# Tuning a minibinder against a CZB domain-containing protein

The surface to be covered is a largely helical patch on a CZB domain-containing protein from Gammaproteobacteria, where nonpolar side chains lie among charged and polar ones. Our starting minibinder has 64 residues and no reliably predicted position on that surface. All structures and effects here are computed, with modelled interfaces scored rather than measured.

Target sequence: MDHAVWKNTIYRLIDQQHFHEPVSDHAQCRLGKWYFEGQGAELFAHKPGFRELDGPHKRVHESGKAALHAREQGDMKSMVEQLKTMENASMQVVHCIDRLLESA

Starting binder: NMTFTELLARQARLEREAREKAEKEYQEMKKKLADGDYYVVPLFLEDENGNFYYKFLIIKEDAQ

Backbone model:
Amino acid sequence: MDHAVWKNTIYRLIDQQHFHEPVSDHAQCRLGKWYFEGQGAELFAHKPGFRELDGPHKRVHESGKAALHAREQGDMKSMVEQLKTMENASMQVVHCIDRLLESA
Amino acid sequence: NMTFTELLARQARLEREAREKAEKEYQEMKKKLADGDYYVVPLFLEDENGNFYYKFLIIKEDAQ
């Protein structure tokens, strides 16, 4: 939910041309809080995939914000490149989550 | 009661399944789009009853 909702917010803001509505950094969203401060850090820090999650999760947030910036500047080519980066990073997040939860 | 960890697993599965489902439609749309390069993205949406669905967003790379 929150990971997919964050991405959908990026697409909504691009479509509505609302470029200044704040979006969370990767550490401040629910997944980030779970990872750094919550049950992720407590129960899953030793699992395969856990440490590997942070990079792509950060990249989702960074590329999403960069896509908004590119759209604001009218740079549609850069916007699409950043969105492709965001979606690739999102799938890396999904794969990491699958690995760390597969055997509990 | 579903923990956030369990919700996270469900959301990851739903995203993977939506992308697998959308891959064929994406390739079909790519063939049908006449000029320019297009980028097609599934959006995850939630209806008023809490059901998840997706629809495609089509972005033309060279559009002004």
């Amino acid at each position: 939910m929150d990971h997919a909702v964050w991405k959908n917010t990026i697409y909504r803001l691009i479509d509505q041309q609302h470029f200044h509505e704040p979006v969370s950094d990767h550490a401040q969203c629910r997944l980030g809080k779970w990872y750094f401060e919550g049950q992720g850090a407590e129960l899953f820090a030793h699992k395969p995939g856990f440490r590997e999650l942070d990079g792509p999760h950060k990249r989702v947030h960074e590329s999403g914000k960069a896509a908004l910036h590119a759209r604001e500047q009218g740079d549609m080519k850069s916007m699409v490149e950043q969105l492709k980066t965001m979606e690739n990073a999102s799938m890396q997040v999904v794969h990491c989550i699958d690995r760390l939860l597969e055997s509990a | 009661n579903m923990t956030f960890t369990e919700l996270l697993a469900r959301q990851a599965r739903l995203e993977r399944e939506a992308r697998e489902k959308a891959e064929k439609e994406y390739q079909e749309m790519k063939k049908k789009l006449a000029d320019g390069d297009y980028y097609v993205v599934p959006l995850f949406l939630e209806d008023e009853n809490g059901n998840f669905y997706y629809k495609f967003l089509i972005i033309k790379e060279d559009a002004q």

Each mutant is built on the incumbent, the best design so far, and compared with it. Swaps always refer to binder residues.

## 1. Mutant Q11L, E15K, E46I

The predicted effect of Q11L, E15K and E46I together is negative. The first helix loses an amide and has a charge reversed, while the first strand trades an acid for a branched hydrocarbon. Neither design docks convincingly, so contacts cannot explain the loss.

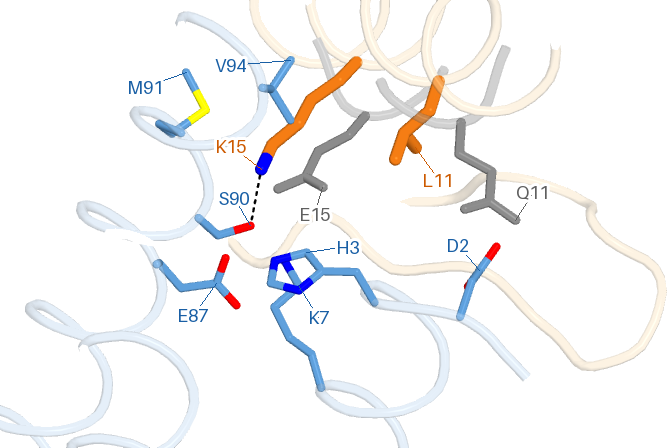
E15K and Q11L near target Asp2, His3, Lys7 and Glu87, with old side chains in gray, new ones in orange and target residues in blue. In every panel, a dashed line is a polar contact in that particular model; the description keeps to bonds found in a majority of the models.

## 2. Mutant Q11R, A12F, L57A

Combining Q11R, A12F and L57A is computed to be unfavorable. The first helix gains a positive charge and an aromatic ring, and the second strand loses nonpolar bulk. With the binder's placement still uncertain, no single swap can be blamed.

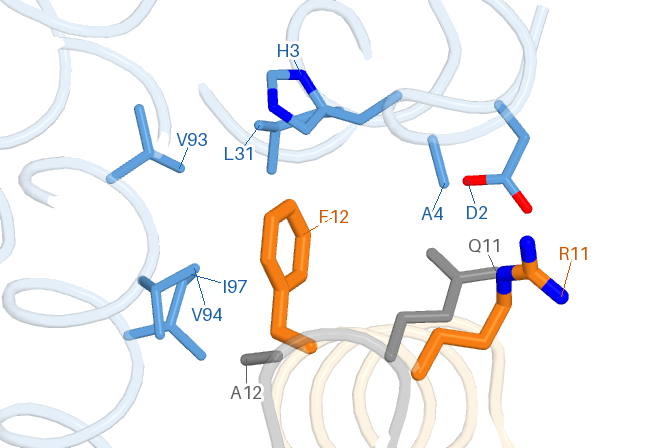
A12F and Q11R with target His3, Leu31, Val94 and Ile97.

## 3. Mutant L8I, E15R, Y39H

The mutant carrying L8I, E15R and Y39H scores below the incumbent. Isoleucine brings branching close to the helix backbone, and histidine puts a smaller ring on the first strand. Both mutants that make position 15 positive have now lost ground, but accompanying swaps and unsettled poses obscure the cause.

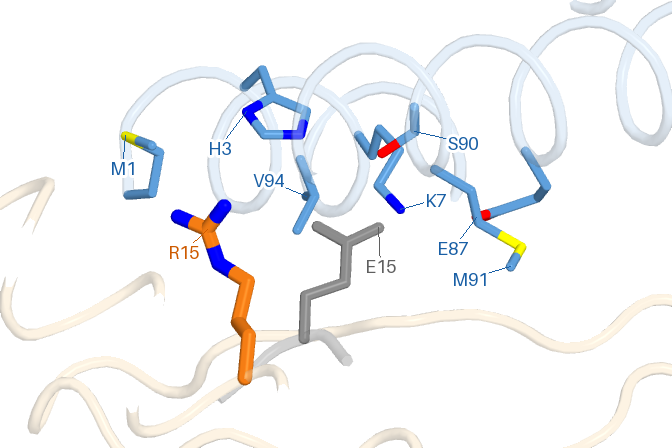
E15R with target Lys7, Glu87, Ser90 and Val94.

## 4. Mutant A63S

A63S is predicted to be neutral. It adds a hydroxyl to the binder's C-terminal tail, where Ser63 forms no lasting contact with the target. The starting design remains the incumbent.

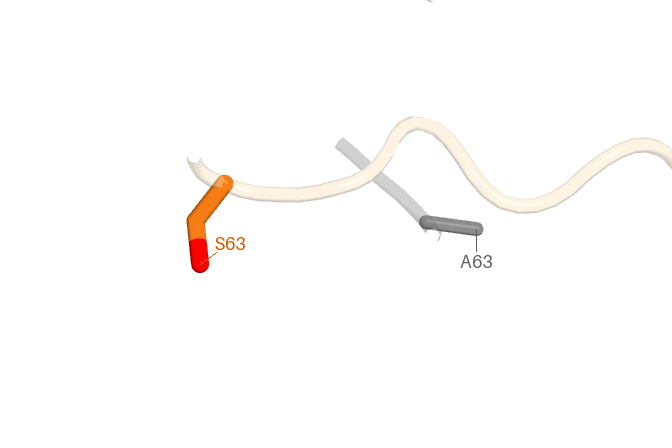
A63S, with the old binder overlaid on the new pose and no target residue near enough to draw.

## 5. Mutant I59E

I59E scores level with the incumbent. Replacing a hydrocarbon with an acid is a substantial chemical change for the second strand, but without a dependable pose it says little about what the target prefers there.

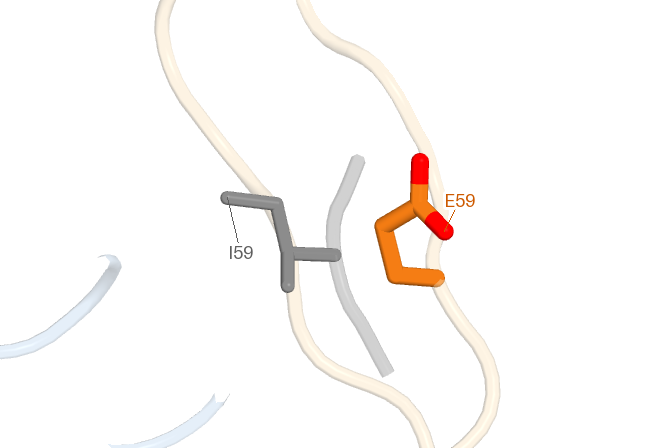
I59E, with the old binder superposed on the new pose and no target residue within drawing range.

## 6. Mutant E61D

The calculation is indifferent to E61D. This tail residue keeps its negative charge and shortens by one methylene, and the binder's position stays unresolved.

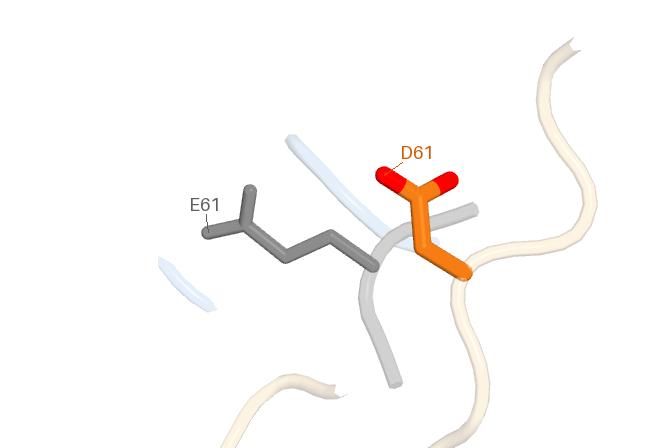
E61D, with the old binder placed on the new pose and no target residue close enough to show.

## 7. Mutant A63Y

A63Y has no appreciable predicted effect. A large aromatic ring does no more than serine did, which suggests that this tail position has little influence. The docking remains uncertain.

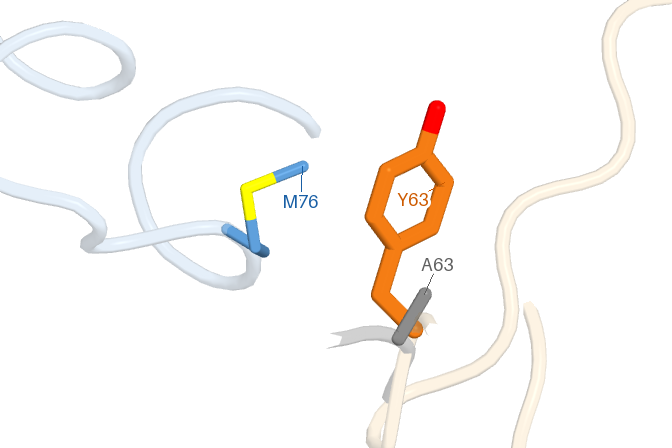
A63Y with target Met76.

## 8. Mutant R19G, F44M, A63E

Together, R19G, F44M and A63E are predicted to be deleterious. Glycine can destabilize the first helix, methionine removes a ring from the first strand, and glutamate adds charge to the tail. There are no trustworthy contacts to tell which matters.

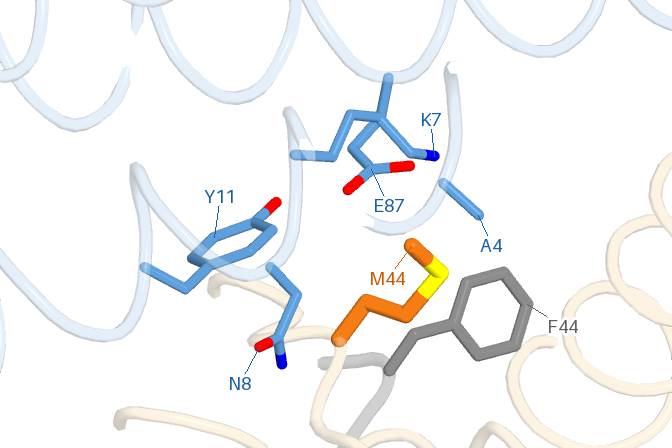
F44M near target Lys7, Asn8, Tyr11 and Glu87, with the old binder overlaid on the new pose.

## 9. Mutant A12L

A12L is disfavored by the calculation. Both leucine here and phenylalanine in mutant 2 enlarge this helix residue, and both mutants lose ground. Space may be limited, though the poses are too uncertain to show a clash.

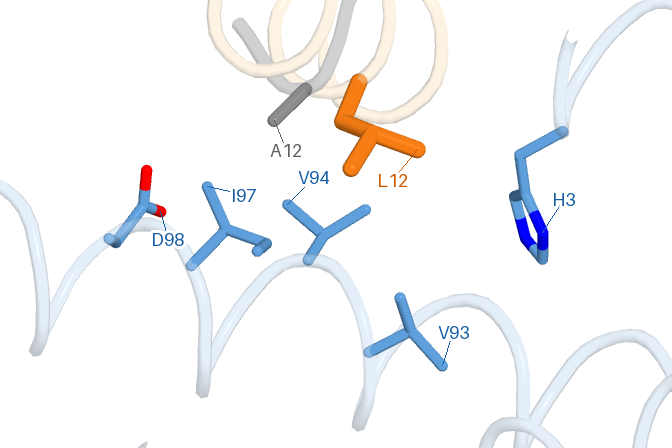
A12L with target Val93, Val94, Ile97 and Asp98.

## 10. Mutant L43T, F44L, L57Q

The predicted effect of L43T, F44L and L57Q is neutral. Two strand leucines become polar and a phenylalanine loses its ring. Since neither design settles on the target, this tie does not show that the original side chains are dispensable.

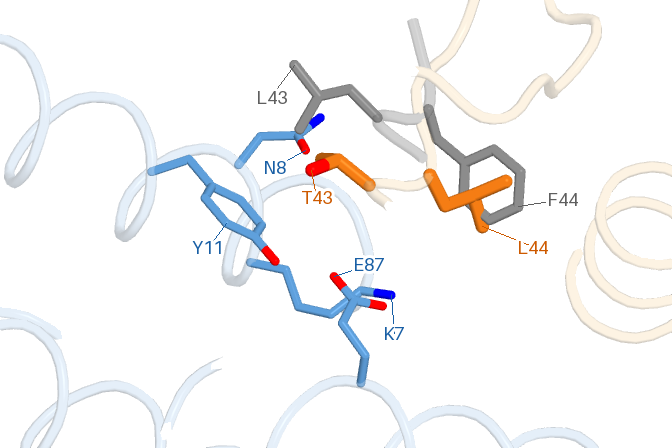
F44L and L43T near target Lys7, Asn8, Tyr11 and Glu87, with the old binder superposed on the new pose.

## 11. Mutant L8F

L8F scores below the incumbent. This helix position stays nonpolar but becomes larger and more rigid. Shape may matter more than added hydrophobic area, although no reliable contacts confirm that.

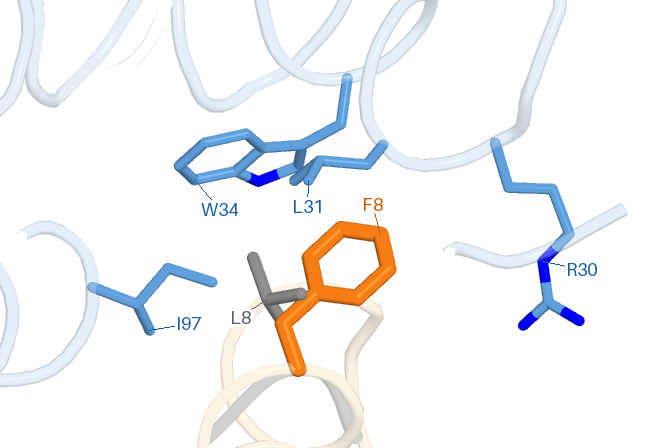
L8F with target Arg30, Leu31, Trp34 and Ile97.

## 12. Mutant L8Y, A9V, A63G

The calculation disfavors the combination of L8Y, A9V and A63G. The first helix receives a ring and a valine, while the tail becomes more flexible. The pose is again unresolved. Every replacement of binder Leu8 has appeared in a losing mutant, though only phenylalanine was tested alone.

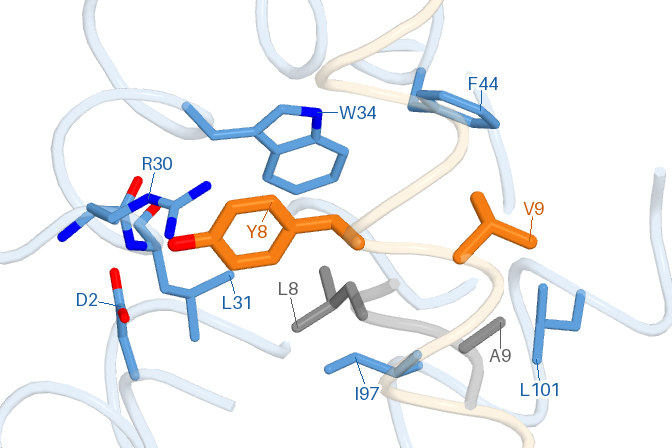
L8Y and A9V with target Leu31, Trp34, Ile97 and Leu101.

## 13. Mutant A9M

For A9M, the predicted effect is negative. Methionine is long, flexible and usually comfortable in a helix, and the uncertain docking offers no reason for the loss. The starting design is still the incumbent.

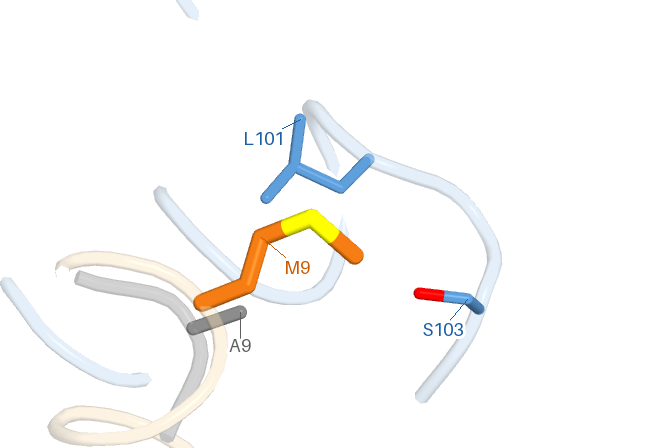
A9M with target Leu101 and Ser103.

## 14. Mutant T5V

T5V is predicted to be beneficial. Where the threonine design had no settled placement, the binder now docks with Val5, early in its first helix, resting against target Trp34, Phe44 and Leu101. Valine has nearly the shape of threonine, with a methyl in place of the hydroxyl, so it plausibly offers these nonpolar residues a better surface. T5V is carried forward.

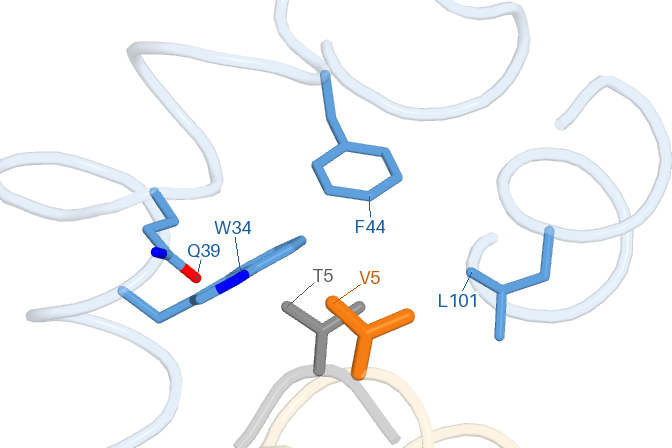
T5V with target Trp34, Gln39, Phe44 and Leu101.

## 15. Mutant E46A

E46A scores far above the incumbent. Glu46, on the binder's first strand, lay against target Ala4 and used its backbone to hydrogen-bond to target Asn8. Ala46 touches both Ala4 and Val5 of the target and makes a backbone-to-backbone hydrogen bond with Ala4, in place of the bond to Asn8.

Elsewhere, binder Leu45 now meets target Lys7, and binder Tyr53 hydrogen-bonds to target Asn8. The likely explanation is that removing a long, charged side chain from beside small nonpolar residues lets the strand sit more snugly. The incumbent now carries T5V and E46A.

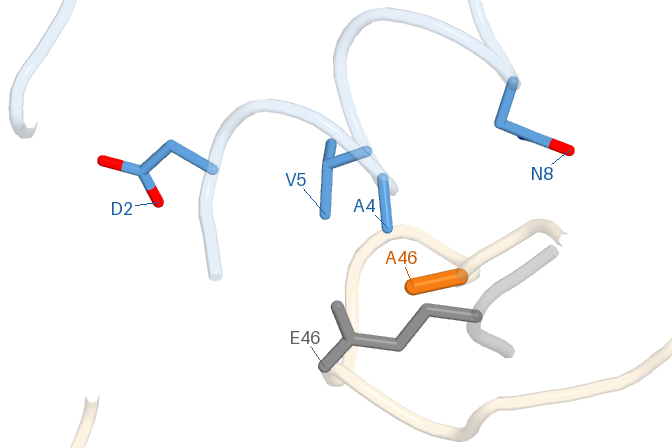
E46A with target Asp2, Ala4, Val5 and Asn8.

## 16. Mutant V5E

V5E is computed to be unfavorable. Binder Glu5 keeps valine's contacts with target Trp34, Phe44 and Leu101 and adds a hydrogen bond to Trp34. On the strand, however, binder Leu45 leaves target Lys7, and binder Ala46 loses both its packing and its backbone bond with target Ala4. In this background, the local gain appears to be outweighed by a poorer fit elsewhere. Val5 stays.

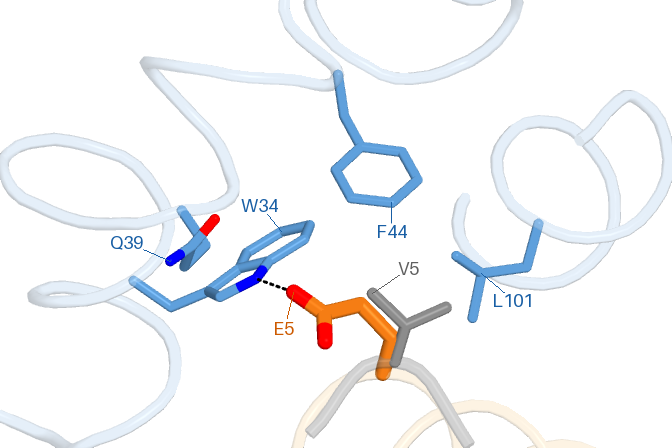
V5E with target Trp34, Gln39, Phe44 and Leu101.

## 17. Mutant Y39W

The predicted effect of Y39W is negative. Tyr39, on the binder's first strand, lies against target Lys77 and Val80, and tryptophan extends that contact to Met76. New hydrogen bonds link binder Gln11 to target Asp2 and the binder Ala46 backbone to target Asn8.

Yet the contact of binder Leu45 with target Lys7 disappears, as does the backbone bond from binder Ala46 to target Ala4. The larger ring may shift the whole strand, at a cost that its extra reach does not repay. Tyr39 stays.

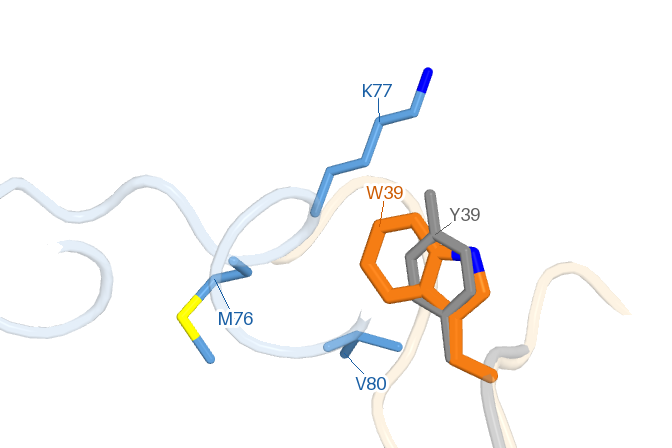
Y39W with target Met76, Lys77 and Val80.

## 18. Mutant V5E, G50L, F52M

The combination of V5E, G50L and F52M is favored by the calculation. Binder Glu5 again adds a hydrogen bond to target Trp34 while keeping valine's packing. On the second strand, Gly50 had no persistent contact, whereas Leu50 just grazes target Asp2 and Val5. Binder Met52 rests on target Ala4, as phenylalanine did.

The binder Ala46 backbone now bonds to target Asn8 instead of Ala4. Binder Leu45 loses target Lys7, and binder Tyr53 loses its bond to target Asn8.

Because V5E alone was unfavorable on the same incumbent, the strand swaps must account for the reversal, but their shares cannot be separated. A flexible methionine and an added leucine may suit the altered seating, though the contacts do not clearly explain the gain. All three swaps are carried forward.

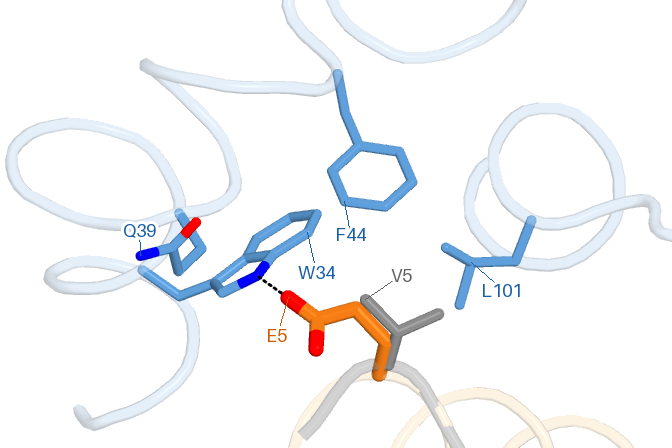
V5E with target Trp34, Gln39, Phe44 and Leu101.

## 19. Mutant A46T

A46T is predicted to be neutral. Binder Thr46 keeps the backbone bond to target Asn8, hydrogen-bonds to the backbone of target Ala4, and packs against target Val5 instead of Ala4. Binder Gln11 also comes to touch target Ala4. A small polar side chain seems to fit here, but the rearranged contacts bring no net gain, so Ala46 stays.

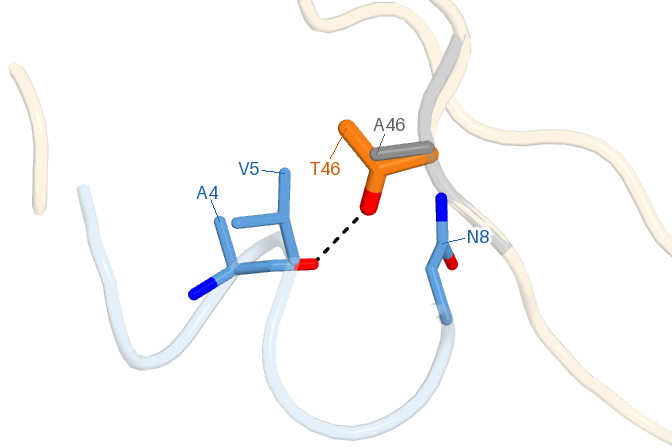
A46T with target Ala4, Val5 and Asn8.

## What this target wants from a binder

The best design is mutant 18, which differs from the start by T5E, E46A, G50L and F52M. It scores far above the starting design, and its interface is predicted with confidence.

Final binder: NMTFEELLARQARLEREAREKAEKEYQEMKKKLADGDYYVVPLFLADENLNMYYKFLIIKEDAQ

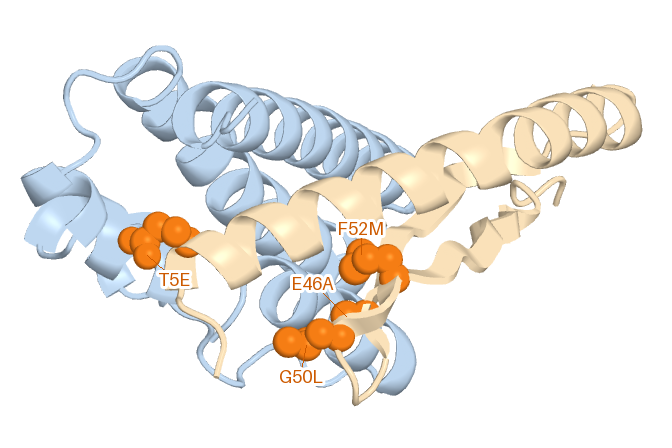
The whole final complex, with the target in pale blue, the binder in pale orange and side chains that differ from the start as orange spheres.

Along the binder's first helix, the predictions favor nonpolar contact followed by complementary charges. Phe4 and Leu8 cover target Leu31 and Trp34, and Ala12 fits against target Val94 and Ile97. Position 5 should reach target Trp34, Phe44 and Leu101, with valine or, alongside Leu50 and Met52, with glutamate. Binder Glu15, Arg16 and Arg19 form salt bridges with target Lys7, Asp98 and Glu87 respectively, although Glu15 and Arg19 also lie near like charges.

On the strands, the predictions favor close backbone contact and a small side chain at position 46, alanine or threonine, beside target Ala4. The backbone of binder Phe44 bonds to target Lys7 and Glu87, and that of Ala46 to target Asn8. Largely nonpolar binder residues complete the surface: Tyr39 and Val41 on target Val80, Leu43 and Leu45 on target Tyr11, Met52 on target Ala4, and Ile59 on target Met76.

The calculations argue against glutamate at 46, tryptophan at 39, and glutamate at 5 without the accompanying strand swaps. Extra bulk at 8, 9 or 12 also looks unhelpful, though it was tested only before the binder had a dependable pose. Above all, the predictions favor a helix and strands that fit together on the target, since a new contact in one place can cost others across the interface.